Recognition of a JAB domain-containing protein by a minibinder

Target sequence: MIEAGVVIDTDGKPIHWHLPPGRSGGSLPDSRELWTIIWENRDRISGFAHTHPWNGDAWPSGTDITTFEAIEAALGRELSWWVVTLDQVALIRRDHDTHGPPYQWGVHKLRANEPEPAWVDRLRELSRGSTP

Starting binder sequence: QRFRDDPISDELFDRIAEKLKRRIDQVTDPADALYLPFQLAAFRVAYRRGELPDFDDDIDVDDIVDAISRLLRFS

Predicted structure:
Amino acid sequence: MIEAGVVIDTDGKPIHWHLPPGRSGGSLPDSRELWTIIWENRDRISGFAHTHPWNGDAWPSGTDITTFEAIEAALGRELSWWVVTLDQVALIRRDHDTHGPPYQWGVHKLRANEPEPAWVDRLRELSRGSTP
Amino acid sequence: QRFRDDPISDELFDRIAEKLKRRIDQVTDPADALYLPFQLAAFRVAYRRGELPDFDDDIDVDDIVDAISRLLRFS
Repeated sequence: MIEAGVVIDTDGKPIHWHLPPGRSGGSLPDSRELWTIIWENRDRISGFAHTHPWNGDAWPSGTDITTFEAIEAALGRELSWWVVTLDQVALIRRDHDTHGPPYQWGVHKLRANEPEPAWVDRLRELSRGSTP
Repeated sequence: QRFRDDPISDELFDRIAEKLKRRIDQVTDPADALYLPFQLAAFRVAYRRGELPDFDDDIDVDDIVDAISRLLRFS
């Protein structure tokens, strides 16, 4: 089980599947290709999703949060960030509620009655192992 | 040894940030022109979160970029 990522456009469609060398069960490295795709498509990206390849809580790590903040700062705009485990999906966005935490990140875990985005099944598949 | 000491000082952070800005101003490769501004943003974010290592005062810019790229990932 290894991490995988996907860049998602404003219509909810995958632009780019991020499967760099050196990805593992606990790490999804960057690449020059990823940054080129994000920058060149910056006006039509809604966000990025990546997997935590285990069953359980879909929650962003401290490393994830640092990366989310860096990309948003560089683009000058807010994005939707998704964390996908084998059995959960979470949407992470800036939380503008005045009662939010100091770093102002909100986490919404999809409920059982909420449909998963169409790209989730493929992202989980790419995270289960190497493609043939 | 294996564990980091105190966070980077404000003075060293400012010097490193200035070195990276100068590298950005000198870049001629279009790929680096897109990549290095993301690196600087990540550096500032990691600083604010107290996640930067203590660097040598004379650290080379290429080593700075390598260190930042290890921070700029998902996990």

The site on the target, a JAB domain-containing protein, spans two helical stretches and a neighbouring pocket. One stretch presents Arg32, Trp35 and Trp39, while the other offers Thr66, Thr67, Glu69 and several alanines. Target Leu28, Phe48, His50, Phe68 and Trp81 line the pocket.

The 75-residue binder lays its second helix across the helical surface, making nonpolar contacts through Leu34, Tyr35, Phe38, Ala41 and Val45. On either side, binder Asp32 and Arg48 form salt bridges with target Arg32 and Glu69, respectively. The binder's C-terminal tail places Phe74 in the pocket. All structures and binding effects described here are computed, and none has been measured.

Round 1. With alanine 31 to serine, phenylalanine 38 to asparagine, arginine 48 to isoleucine and serine 69 to arginine, predicted binding gets much worse than at the start. No reliable model of the complex emerges. Binder Phe38 loses the ring that lies against target Trp35, Ala74 and Leu75, and binder Arg48 loses the charge that pairs with target Glu69. Both are plausible costs, though the mutations cannot be judged separately. The starting design stays.

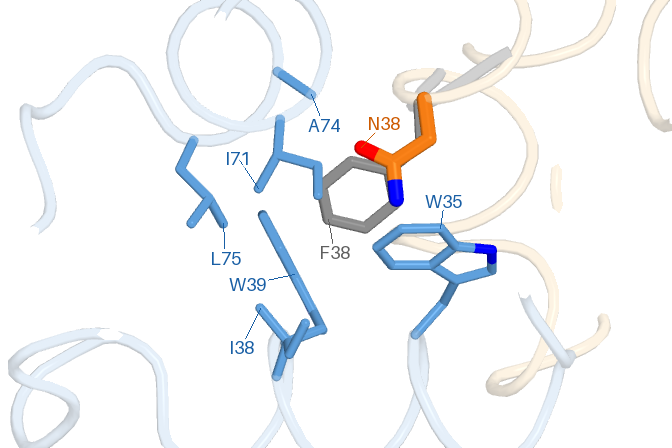
Phenylalanine 38 to asparagine, with the old side chain gray, the new one orange, and target residues including Trp35, Trp39 and Leu75 blue. Throughout, dashed lines are the polar contacts of just the one model drawn; the text follows the consensus of the predictions, so the two can differ.

Round 2. After arginine 44 to lysine, predicted affinity stays about level with the starting design. Neither side chain keeps a steady hold on the target from this spot in the second helix, which may be why one positive residue can replace the other. The mutation is not kept.

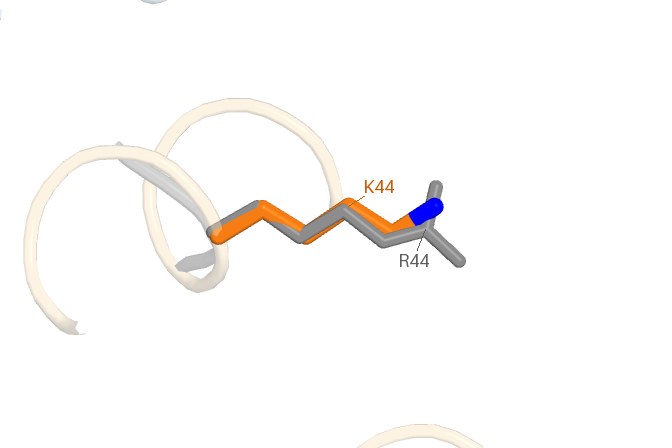
Arginine 44 to lysine, with no target residue near enough to draw.

Round 3. Carrying aspartate 10 to glutamine, phenylalanine 13 to alanine, phenylalanine 55 to leucine and leucine 71 to histidine, the binder is predicted to bind better than the starting design. The first three positions make no lasting target contact. In the tail, Leu71 only grazes target Thr63 and Thr67, whereas His71 rests against and hydrogen-bonds to target Thr66, adding a backbone hydrogen bond to Thr67. Other contacts shift, with binder Tyr35 gaining a bond to the backbone of target Arg32. No single mutation can take the credit, and all four are carried forward.

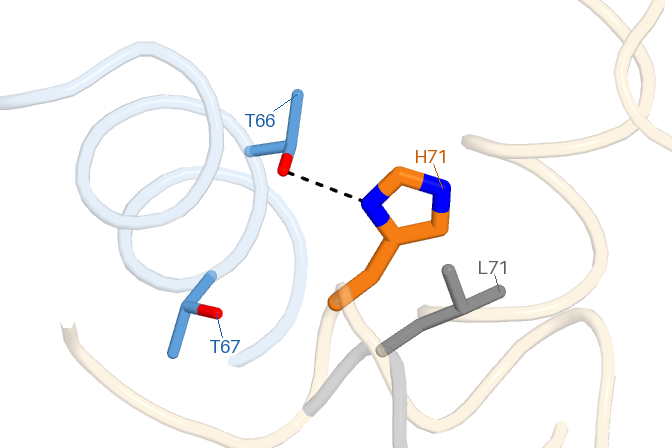
Leucine 71 to histidine, beside target Thr66 and Thr67.

Round 4. For histidine 71 to isoleucine, the prediction is a loss of affinity against the best design so far, that of round 3. Isoleucine still touches target Thr66 and keeps the backbone bond to Thr67, but its hydrocarbon side chain cannot hydrogen-bond. The missing bond to Thr66 is the likely cost, and histidine stays.

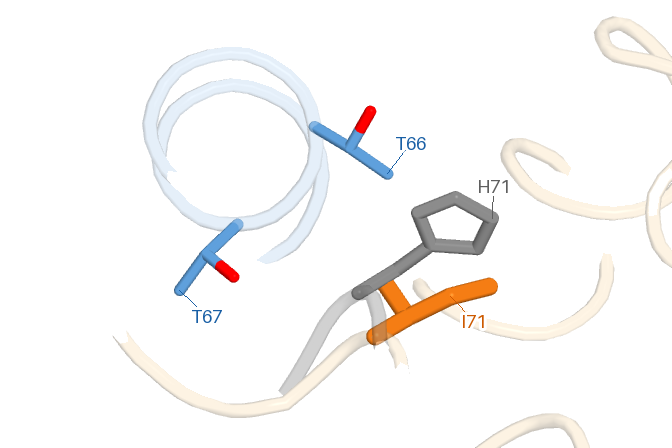
Histidine 71 to isoleucine, beside target Thr66 and Thr67.

Round 5. The computed outcome of histidine 71 to phenylalanine, compared with the best design so far, is a large loss. The backbone bond to target Thr67 survives, but both the packing and the hydrogen bond with Thr66 disappear. An aromatic ring alone seems insufficient beside this threonine, and the smaller, polar histidine is retained.

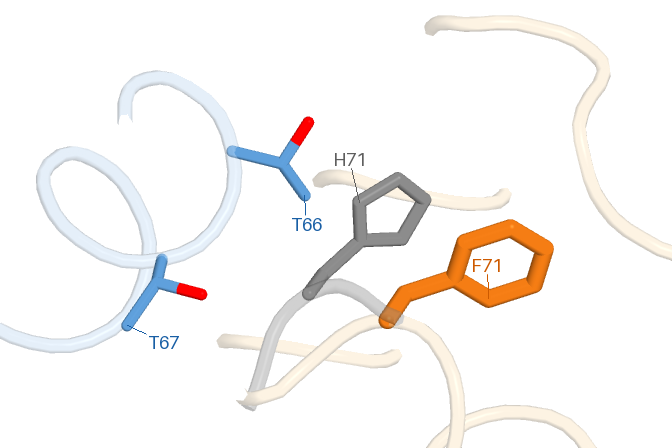
Histidine 71 to phenylalanine, beside target Thr66 and Thr67.

Round 6. With serine 75 to glutamine, predicted binding stays about where it was. The binder's terminal serine hydrogen-bonds to target Ser61, touches Thr63 and makes backbone bonds to His52 and Asp64. Glutamine keeps these partners, now reaching Ser61 through a backbone bond and also hydrogen-bonding to Thr63. Another neutral polar residue apparently serves about equally well, and serine remains.

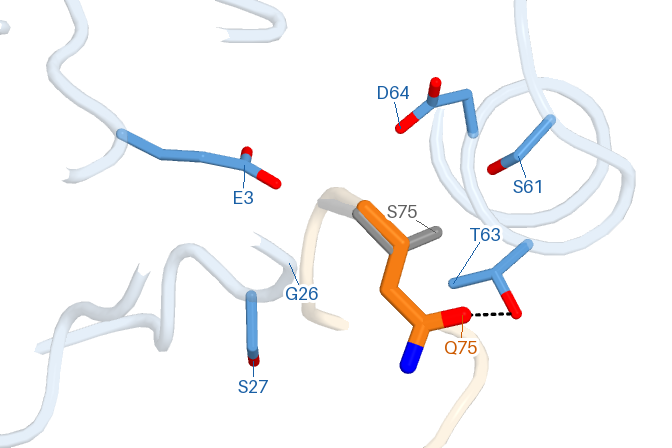
Serine 75 to glutamine, near target Ser61, Thr63 and Asp64.

Round 7. After phenylalanine 74 to isoleucine, predicted affinity falls far below that of the best design so far. Binder Phe74 nestles among target Leu28, Phe48, His50, Thr67, Phe68 and Trp81, and its backbone pairs with that of Leu28. With isoleucine, the binder cannot be placed with confidence. A shorter, branched side chain probably fails to fill this largely aromatic pocket, so phenylalanine stays.

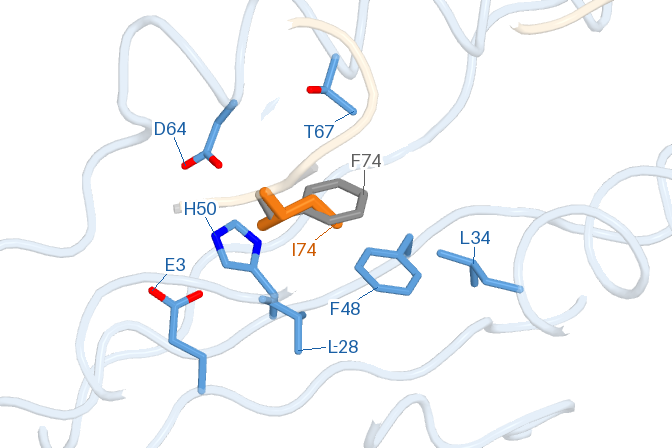
Phenylalanine 74 to isoleucine, among target Leu28, Phe48, His50 and Thr67.

Round 8. Carrying leucine 20 to isoleucine, the binder is predicted to bind less well than the best design so far. Neither residue engages the target from this position in the first helix. Elsewhere, binder His71 loses its hydrogen bond to target Thr66 while binder Arg49 gains one. Altered packing within the binder is possible, but direct contacts do not explain the result. The mutation is dropped.

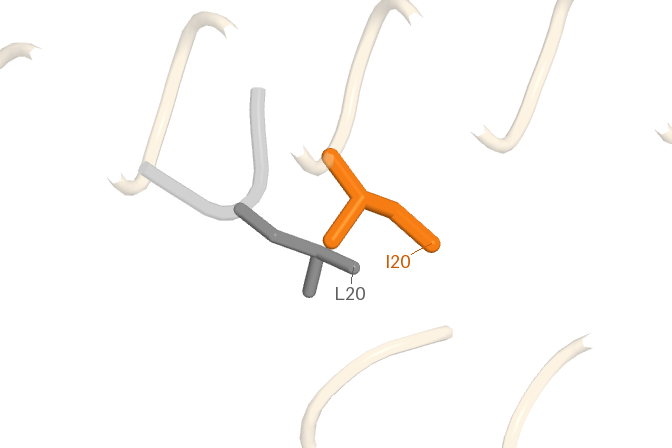
Leucine 20 to isoleucine, with no target residue close enough to show.

Round 9. For serine 75 to lysine, the prediction is a large loss of affinity. Lysine makes backbone bonds to target His52, Ser61 and Asp64, much as glutamine does, and lies against Ser27 and Thr63. Unlike serine or glutamine, it forms no side-chain hydrogen bond, and binder His71 also loses its bond to target Thr66. Confining a charge without a partner may be the penalty. Serine is kept.

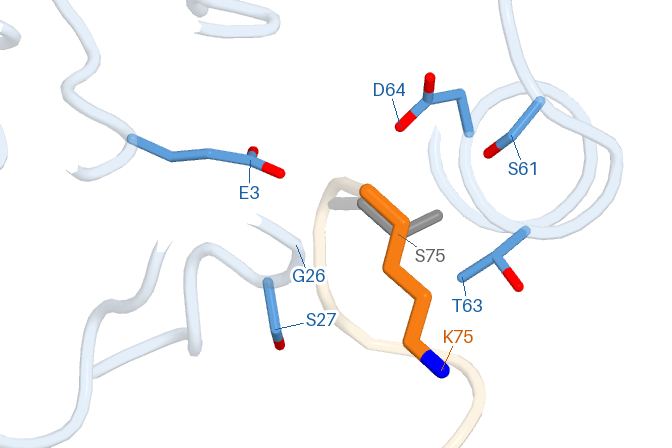
Serine 75 to lysine, near target Ser27, Ser61, Thr63 and Asp64.

Round 10. The computed outcome of aspartate 32 to tyrosine, tyrosine 35 to proline, phenylalanine 38 to lysine and arginine 73 to asparagine is a large loss against the best design so far. The bound arrangement becomes uncertain. These mutations remove a salt-bridge partner of target Arg32 and both rings that lie on target Trp35. Proline may also distort the helix, and lysine brings charge to a nonpolar patch. Their shares are unknown, and none is kept.

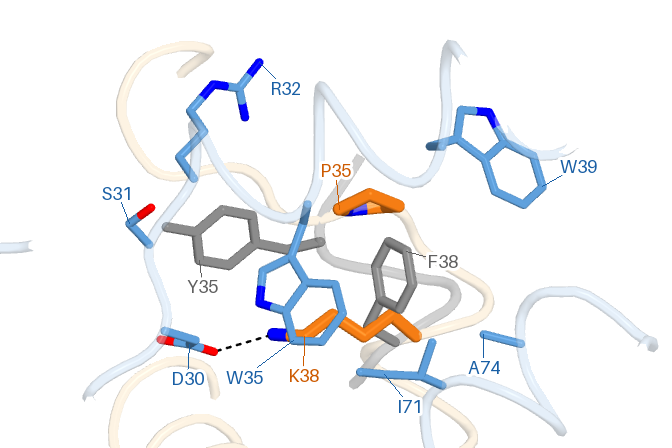
Phenylalanine 38 to lysine and tyrosine 35 to proline, near target Arg32, Trp35 and Trp39.

Round 11. With aspartate 29 to asparagine, proline 37 to isoleucine, alanine 41 to arginine and arginine 70 to asparagine, predicted binding gets much worse. Binder position 29 gives up its salt bridge to target Arg32, position 37 leaves target Trp39, and position 70 loses its faint touch on the target threonines. Binder Arg41 still meets target Ala73 and Ala74 but no longer Ala70. Lost charge pairing and added bulk could both contribute, and the set is discarded.

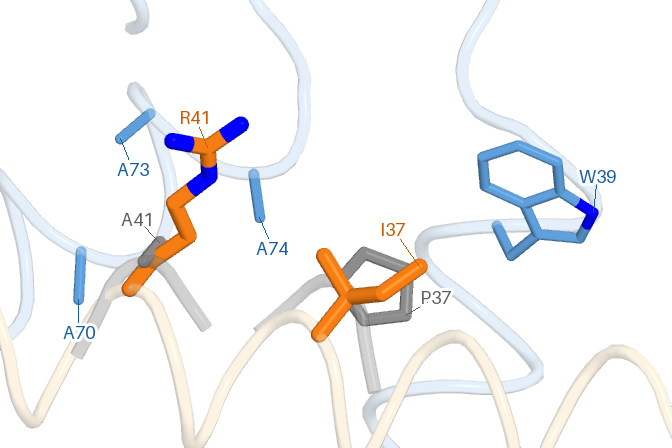
Alanine 41 to arginine and proline 37 to isoleucine, facing target Trp39, Ala70, Ala73 and Ala74.

Round 12. After arginine 49 to valine, histidine 71 to phenylalanine, leucine 72 to arginine and arginine 73 to methionine, predicted affinity drops sharply. In the best design so far, binder Arg49 and His71 touch target Thr66, binder Leu72 meets target Trp35, and binder Arg73 meets target Pro29. The variant yields no dependable complex and is set aside. Phe71 is already unfavorable alone, and a charge in place of Leu72 may add to the damage.

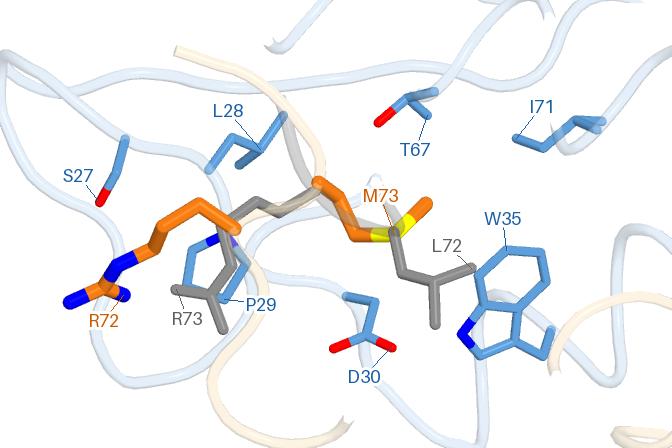
Arginine 73 to methionine and leucine 72 to arginine, near target Pro29, Trp35 and Thr67.

Round 13. Carrying proline 37 to leucine, the binder is essentially unchanged in predicted binding. Proline's contact with target Trp39 goes, as does the bond from binder Tyr35 to the backbone of target Arg32. Meanwhile, binder Arg49 and Glu51 gain hydrogen bonds to target Thr66. The changes may offset each other, or may simply matter little. Proline stays.

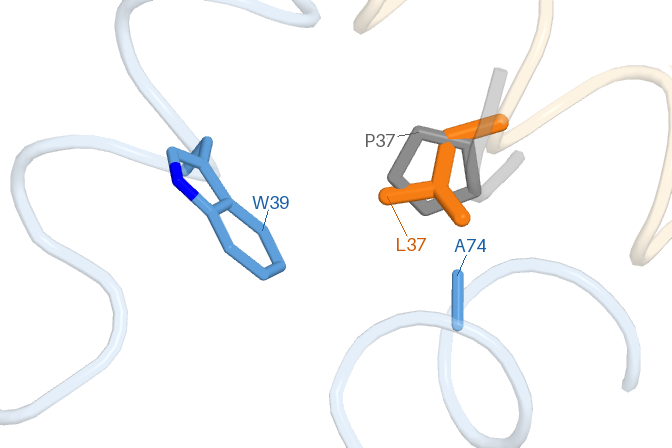
Proline 37 to leucine, near target Trp39 and Ala74.

Round 14. For tyrosine 35 to aspartate, the prediction is a steep loss of affinity. Binder Tyr35 lies against target Arg32 and Trp35 and hydrogen-bonds to the Arg32 backbone. With aspartate, the binder's position is unresolved. Even with an arginine nearby, a short acid seems a poor substitute for a broad ring, and tyrosine is retained.

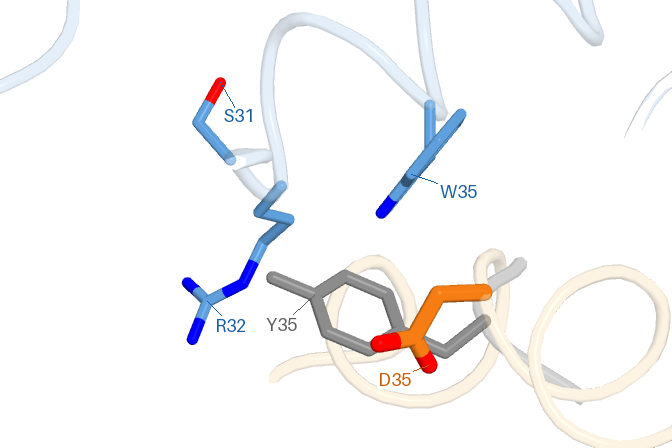
Tyrosine 35 to aspartate, beside target Ser31, Arg32 and Trp35.

Round 15. The computed outcome of arginine 48 to glutamate, set against the best design so far, is a large loss. The salt bridge to target Glu69 vanishes, and binder Glu48 finds no steady partner. Hydrogen bonds shift elsewhere too, with binder His71 losing its bond to target Thr66. Reversing the charge probably turns attraction into repulsion, and arginine stays.

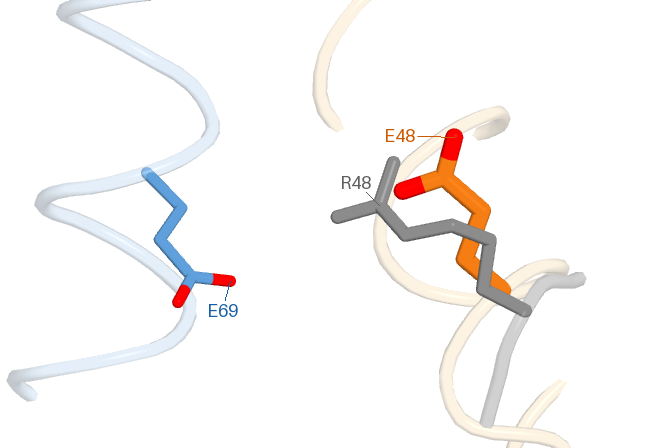
Arginine 48 to glutamate, opposite target Glu69.

Round 16. With alanine 42 to valine, valine 45 to leucine, leucine 72 to glutamate and phenylalanine 74 to methionine, predicted binding gets far worse. No trustworthy bound structure results. Binder positions 42 and 45 grow bulkier near target Ala70, an acid replaces the leucine on target Trp35, and the pocket loses the binder's aromatic ring. That last change echoes round 7 but is not isolated here. None is carried forward.

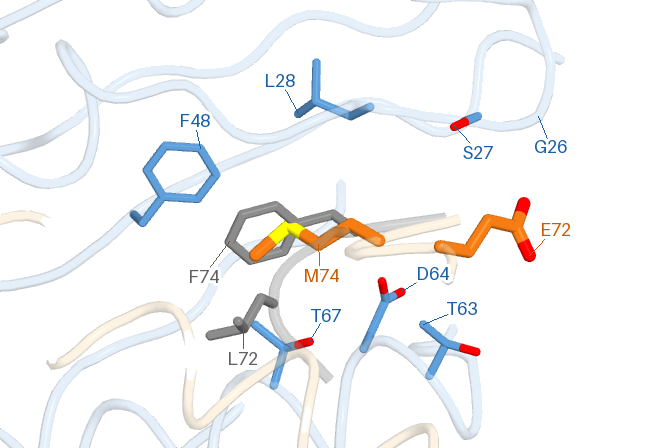
Phenylalanine 74 to methionine and leucine 72 to glutamate, near target Leu28, Phe48 and Thr67.

Round 17. After leucine 34 to isoleucine, predicted affinity rises far above that of the best design so far. From the second helix, leucine touches target Thr36 and Trp39, while isoleucine keeps both and also reaches Trp35. Branching closer to the backbone plausibly fits the surface between the tryptophans more snugly. Binder Val45 also gains contact with target Glu69, although binder Phe38 and Arg73 lose theirs with target Ile71 and Pro29, respectively. The mutation is carried forward.

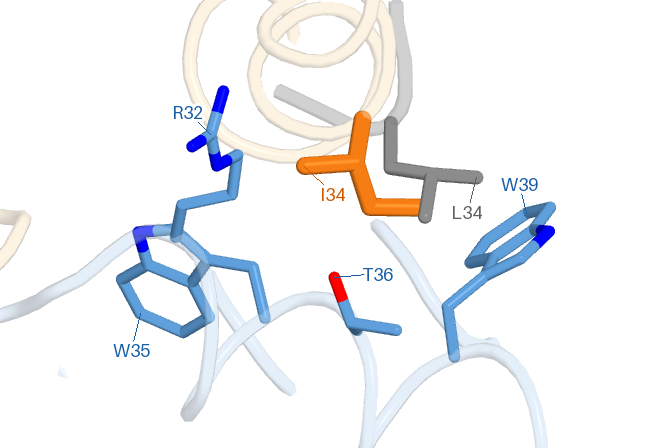
Leucine 34 to isoleucine, beside target Trp35, Thr36 and Trp39.

Round 18. Carrying glutamate 51 to leucine, the binder is greatly impaired in predicted binding relative to the round 17 design. Glu51, in a binder loop, has no persistent target contact, and leucine only brushes target Thr66. Binder His71, however, loses both its packing and its hydrogen bond with that threonine. The harm may therefore be indirect, and glutamate stays.

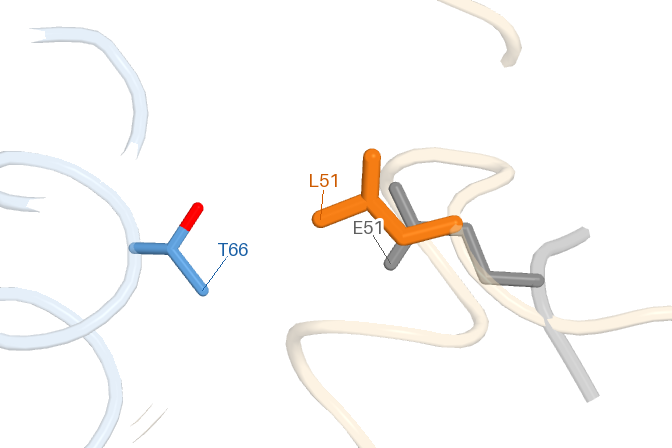
Glutamate 51 to leucine, near target Thr66.

Round 19. For phenylalanine 3 to leucine, alanine 31 to glutamate, isoleucine 59 to glutamate and histidine 71 to leucine, the prediction is a loss of affinity. Binder positions 3 and 59 remain out of steady contact. Binder Glu31 touches target Arg32 as alanine does, while binder Asp29 loses its salt bridge there. Binder Leu71 keeps the backbone bond to target Thr67 but lets go of Thr66. This agrees with rounds 4 and 5, though the other mutations may contribute, and the set is dropped.

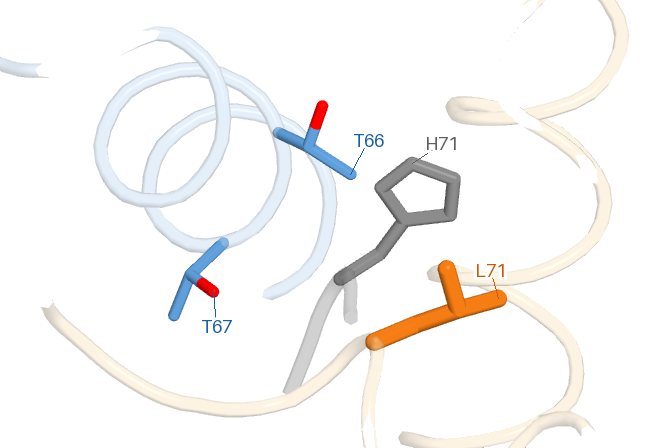
Histidine 71 to leucine, beside target Thr66 and Thr67.

The best design overall is that of round 17, which is predicted to bind far better than the start. It combines aspartate 10 to glutamine, phenylalanine 13 to alanine, leucine 34 to isoleucine, phenylalanine 55 to leucine and leucine 71 to histidine.

Final binder sequence: QRFRDDPISQELADRIAEKLKRRIDQVTDPADAIYLPFQLAAFRVAYRRGELPDLDDDIDVDDIVDAISRHLRFS

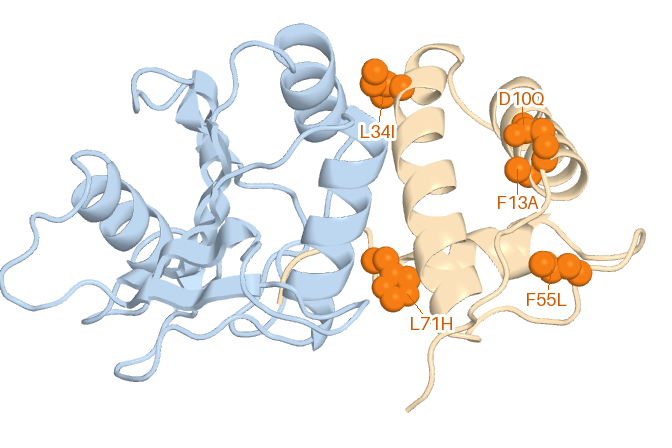
The whole final complex, with the target pale blue, the binder pale orange and side chains that differ from the start as orange spheres.

The predictions favor a binder helix that covers target Trp35 and Trp39 with closely fitting nonpolar surface: isoleucine at 34 and aromatic rings at 35 and 38. Small residues at binder positions 41 and 45 lie against the target's alanine-rich helix, although these, like position 38, are varied only in combination. Complementary charges flank the patch, with binder Asp29 and Asp32 facing target Arg32, and binder Arg48 facing target Glu69.

In the binder's tail, the predictions favor phenylalanine at 74 for the aromatic pocket, histidine at 71 to hydrogen-bond with target Thr66, and a neutral polar residue at 75, while Leu72 adds cover on target Trp35. They argue against an acid at binder position 35 or 48, a purely hydrophobic side chain at 71, isoleucine at 74 and lysine at 75. They also favor keeping binder Leu20 and Glu51, where mutation lowers predicted affinity even though neither residue steadily touches the target.